The starting design was a 67-residue minibinder against L-threonylcarbamoyladenylate synthase from Actinomycetota.

Target sequence: MSPAEAAALGACVAAGGVAVFPADTVYGLACDPDDADAIAKLYALKGRAPDKPSATMYFDLESVPAAGERTDAVVRRLLPGGVTLILPGGLGVRVPFLAPVGRPIMQSSANFSGGPDARRLDDVPQAIRDAADLVIDGGELPGTPSTVIDLRTYEDDGQWVILREGAVPAGLVRSLIS

Starting binder sequence: MISRSERRREIFERAKERARDLPDYVTPEYDPESNRIIITFRSSPVKLYIRPEQLGAILKPLREAFA

All structures were modelled, and every statement about binding is a prediction from the computed interface, not a measurement.

Binder strand 3 lay along a target strand, with K47, Y49 and the following loop residue R51 forming backbone hydrogen bonds to target D137, V135 and D133, respectively. Binder R36 and R51 hydrogen-bonded to the target backbone within R129–A132. Alongside, binder helix 2 rested against an alanine-rich target helix bearing A4, A8 and A11. Each mutation was made on the best design so far, called the template.

## Trial 1: L48E

L48E appeared to compromise predicted binding. On binder strand 3, L48 had packed against target A8 and I136, bridging the helix and the strand. The variant could not be placed reliably, but burying a carboxylate in this nonpolar site would probably be costly. The template was unchanged.

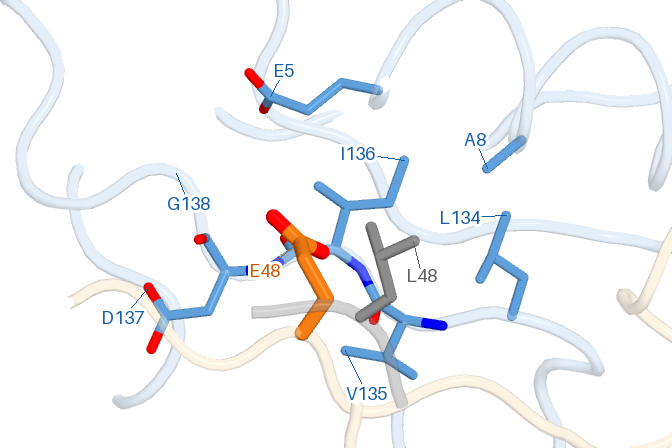
L48E overlaid on the earlier pose, with the old side chain in gray, the new one in orange and target residues, including A8, L134 and I136, in blue. In every panel, a dashed line is a polar contact in that particular model; the text follows the consensus of the predictions, so the two can differ.

## Trial 2: Y49V

Compared with the template, Y49V was predicted to reduce affinity. Binder Y49, on strand 3, had both paired with the backbone of target V135 and packed against that residue. Valine suits strands, so the loss may reflect removal of the broad aromatic surface, although the variant's pose was too uncertain to confirm this. Tyrosine was retained.

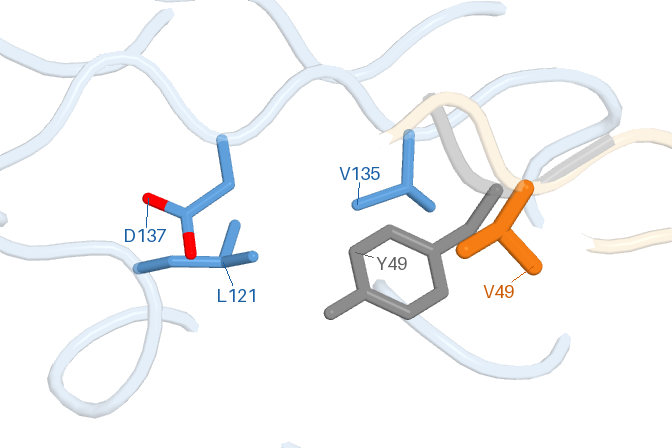
Y49V beside target L121, V135 and D137.

## Trial 3: K47E

In simulations of the complex, the K47E variant was predicted to bind less favorably than the template. Binder K47, on strand 3, had paired with target D137 through the backbone, and no dependable pose emerged for the variant. Glutamate could in principle keep that bond, but its charge may have been repelled by the aspartate. The mutation was dropped.

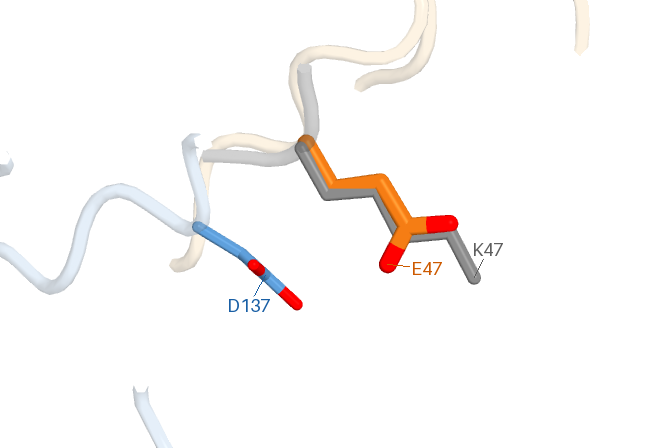
K47E beside target D137.

## Trial 4: P61A

With P61A, predicted affinity rose sharply. In binder helix 2, proline had contacted target A11, whereas alanine lay against target A7. Binder Q54 also gained contact with target C12, while binder F66 lost target A4. Alanine restores the backbone NH that proline lacks, which probably allowed a more regular helix to settle against the target. This variant became the template.

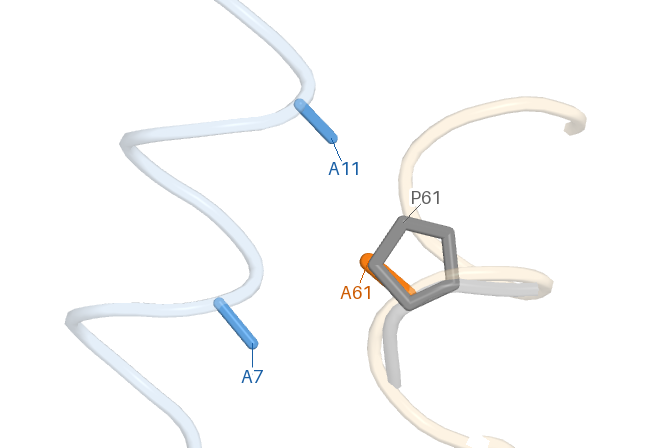
P61A with target A7 and A11.

## Trial 5: I58F

The I58F variant was expected to bind far less strongly. In binder helix 2, I58 had touched both A8 and L134 of the target, but phenylalanine kept only A8. Although some contacts formed elsewhere, binder R51 lost its backbone pairing with target D133, and binder Q54 lost target C12. The ring was probably too bulky for the site and displaced its neighbors. Isoleucine was retained.

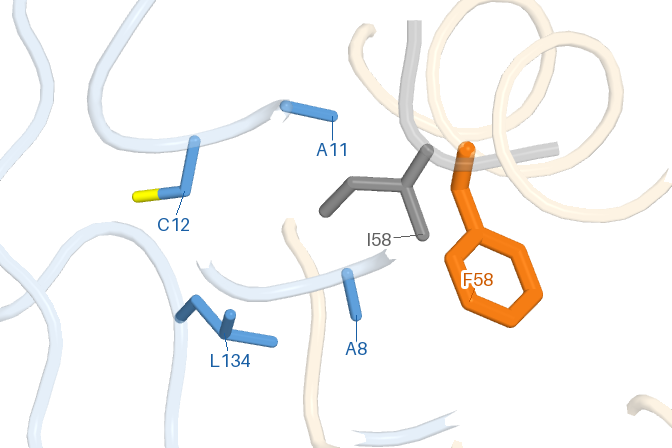
I58F with target A8, A11, C12 and L134.

## Trial 6: V46H

V46H appeared neutral in the predictions. Binder loop residue V46 had rested against target E5. Histidine kept that contact, added packing with target D137 and G138, and hydrogen-bonded to E5 and the G138 backbone. The new bonds may only have repaid the cost of removing water from these polar groups. The template was unchanged.

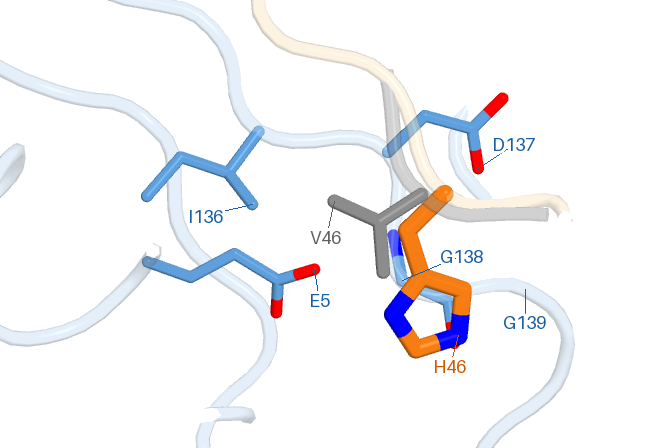
V46H near target E5, D137 and G138.

## Trial 7: Q54A

Relative to the template, Q54A was predicted to preserve affinity. In binder helix 2, Q54 had packed against target C12 and D133, whereas alanine only grazed D133. Binder R36 and R51 also lost some hydrogen bonds to the target backbone, while R51 gained one to target A131. The glutamine side chain thus seemed to offer little net benefit. Alanine was not carried forward.

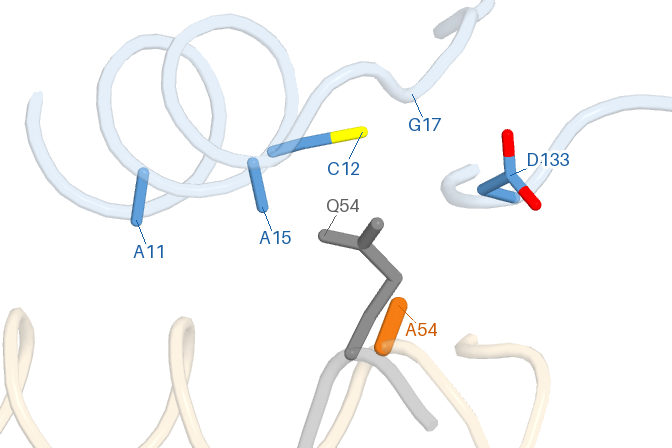
Q54A near target C12, A15 and D133.

## Trial 8: Q54V

In the simulated complex, the Q54V variant was predicted to bind more favorably than the template. Valine kept the contact with target D133 but not C12, and binder E53 no longer sat near the like-charged D133. Relief of that repulsion may have helped, although it had also accompanied V46H without a gain. Since alanine had been neutral, valine may have supplied useful nonpolar bulk without glutamine's flexibility. Q54V joined P61A in the template.

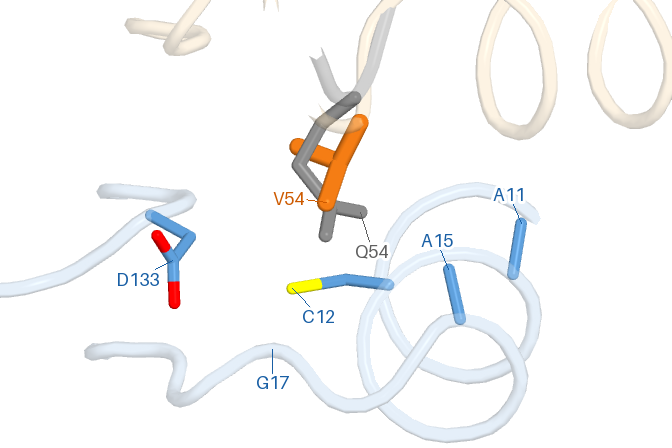
Q54V near target C12, A15 and D133.

## Trial 9: T40H

With T40H, computed affinity stayed about where it was. Neither side chain at this position on binder strand 2 made lasting contact with the target, consistent with the neutral result. Binder F66 regained target A4 without evident benefit. Threonine was retained.

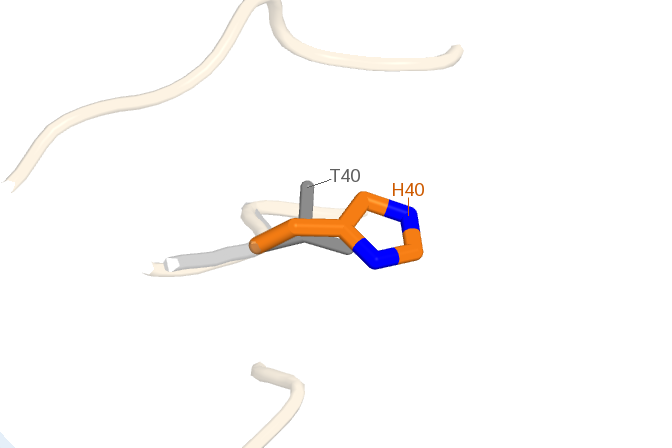
T40H, with no target residue close enough to be drawn.

## Trial 10: P23E

The P23E variant was predicted to bind more strongly. This binder loop position had no persistent target contact before or after. Elsewhere, binder F41 shifted from target A4 to E5, binder S44 gained a hydrogen bond to that glutamate, and binder A65 met target A4. Replacing proline may have let the fold adjust, but no direct contact explained the gain. P23E was added to the template.

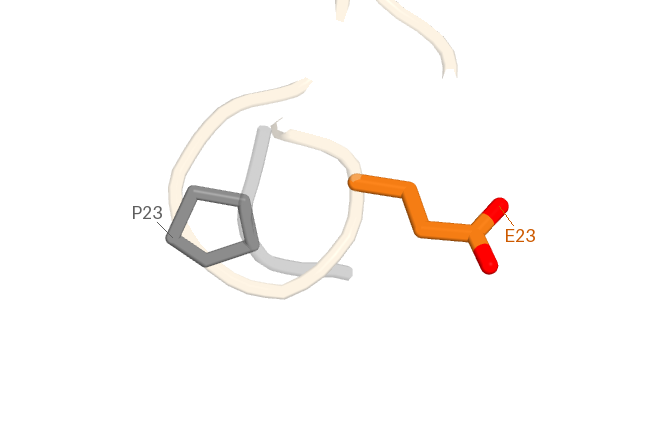
P23E, with no target residue near enough to show.

## Trial 11: R51K

In the predictions, R51K appeared to be neutral. Lysine in this binder loop kept the backbone pairing and packing with target D133 and the hydrogen bond to the target D130 backbone. It lost the salt bridge to D133 and bonded to target A131 in place of A132, which it now packed against. Either cation seemed able to serve the carbonyls at the end of this target helix. Arginine was retained.

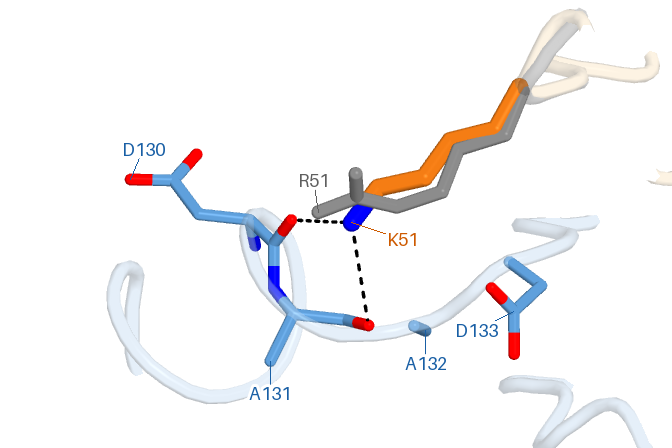
R51K with target D130, A131, A132 and D133.

## Trial 12: V46T

Compared with the template, V46T was predicted to maintain affinity. Threonine, similar in shape to valine, kept the binder loop against target E5 and added a hydrogen bond to it. Binder F41 regained target A4, and binder R51 bonded to target A131, while binder R36 lost its bond to target R129. As with histidine, extra polar contact here brought no clear advantage, and valine stayed.

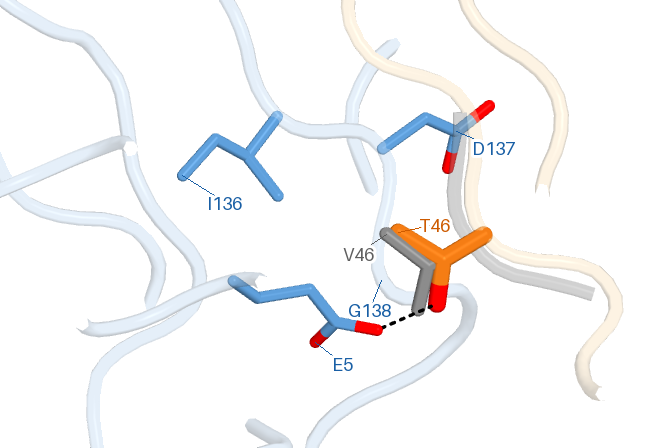
V46T with target E5, I136, D137 and G138.

## Trial 13: I58V

In simulations, the I58V variant was predicted to bind less favorably than the template. The shorter side chain on binder helix 2 still touched target A8 but no longer reached target L134, and renewed contact between binder F41 and target A4 did not compensate. Both larger and smaller replacements had now lost L134, suggesting that isoleucine fitted this site closely. The mutation was dropped.

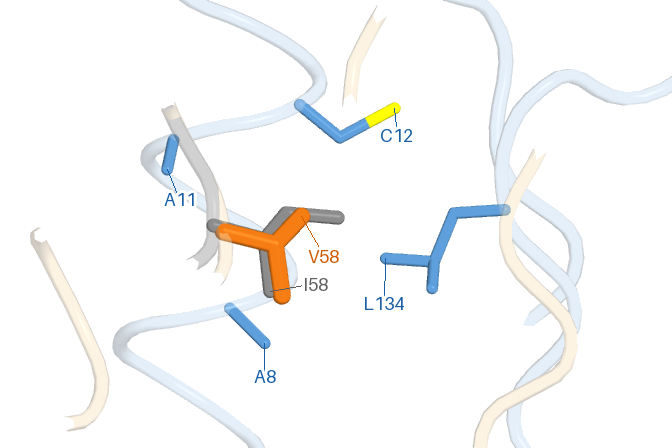
I58V with target A8, A11, C12 and L134.

## Trial 14: T27S

With T27S, modelled affinity was essentially unchanged. Neither residue at this position on binder strand 1 engaged the target steadily. Binder R51 lost its bond to target A132 and came near the like-charged target K41, apparently at little cost. Threonine was retained.

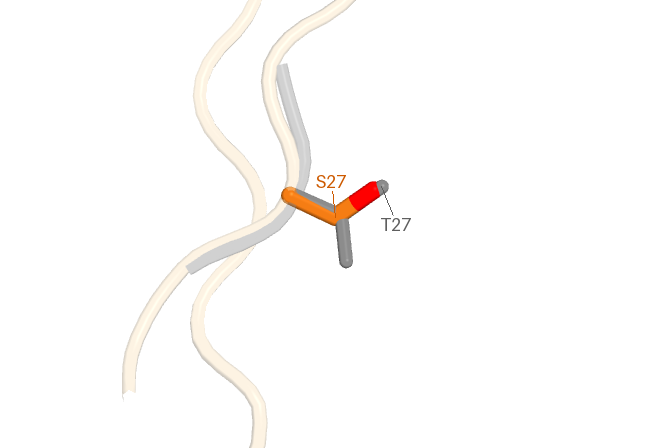
T27S, with no target residue within drawing range.

## Trial 15: M1G

The M1G variant was expected to bind about as strongly as the template. The binder's N-terminal residue formed no stable target contact as either methionine or glycine, so removing the side chain probably took nothing from the interface. The mutation was not carried forward.

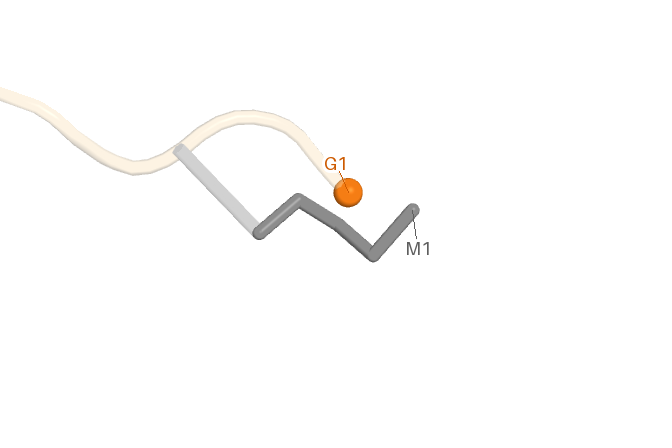
M1G, with the earlier binder overlaid on the new pose and no target residue close enough to be drawn.

## Final design and target preferences

The best design carried P23E, Q54V and P61A. It had a confidently modelled interface and was predicted to bind far better than the starting design.

Final binder sequence: MISRSERRREIFERAKERARDLEDYVTPEYDPESNRIIITFRSSPVKLYIRPEVLGAILKALREAFA

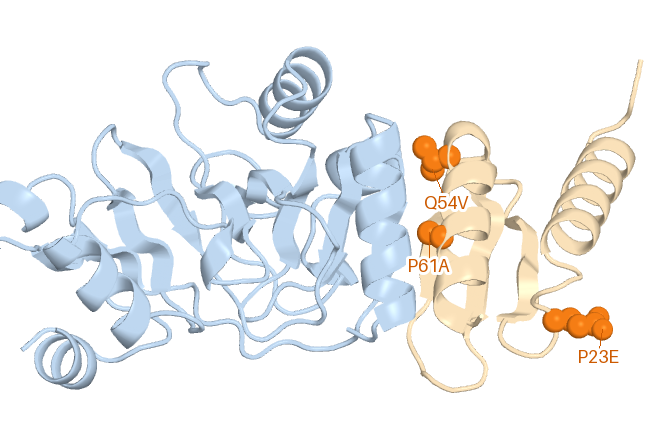
The whole final complex, with the target in pale blue, the binder in pale orange and the side chains changed by P23E, Q54V and P61A as orange spheres.

The predictions favored a binder that paired with the target backbone from D133 to D137 while covering the adjacent alanine-rich helix. On binder strand 3, they favored lysine over an acid at 47, nonpolar leucine at 48 and aromatic tyrosine over valine at 49. Binder R36 and either arginine or lysine at 51 supplied hydrogen bonds to the backbone around target D130.

On binder helix 2, the models preferred compact nonpolar side chains: valine at 54, isoleucine at 58 to span target A8 and L134, and above all alanine in place of proline at 61. Binder L62, A65 and F66 covered target A4, while binder F41, S44 and V46 met target E5. Away from the interface, glutamate was favored over proline at binder position 23, probably for indirect reasons.

The predictions argued against glutamate at binder positions 47 and 48, against trimming the ring at 49, and against enlarging or shortening the side chain at 58. Extra hydrogen bonds from position 46 offered no clear predicted gain.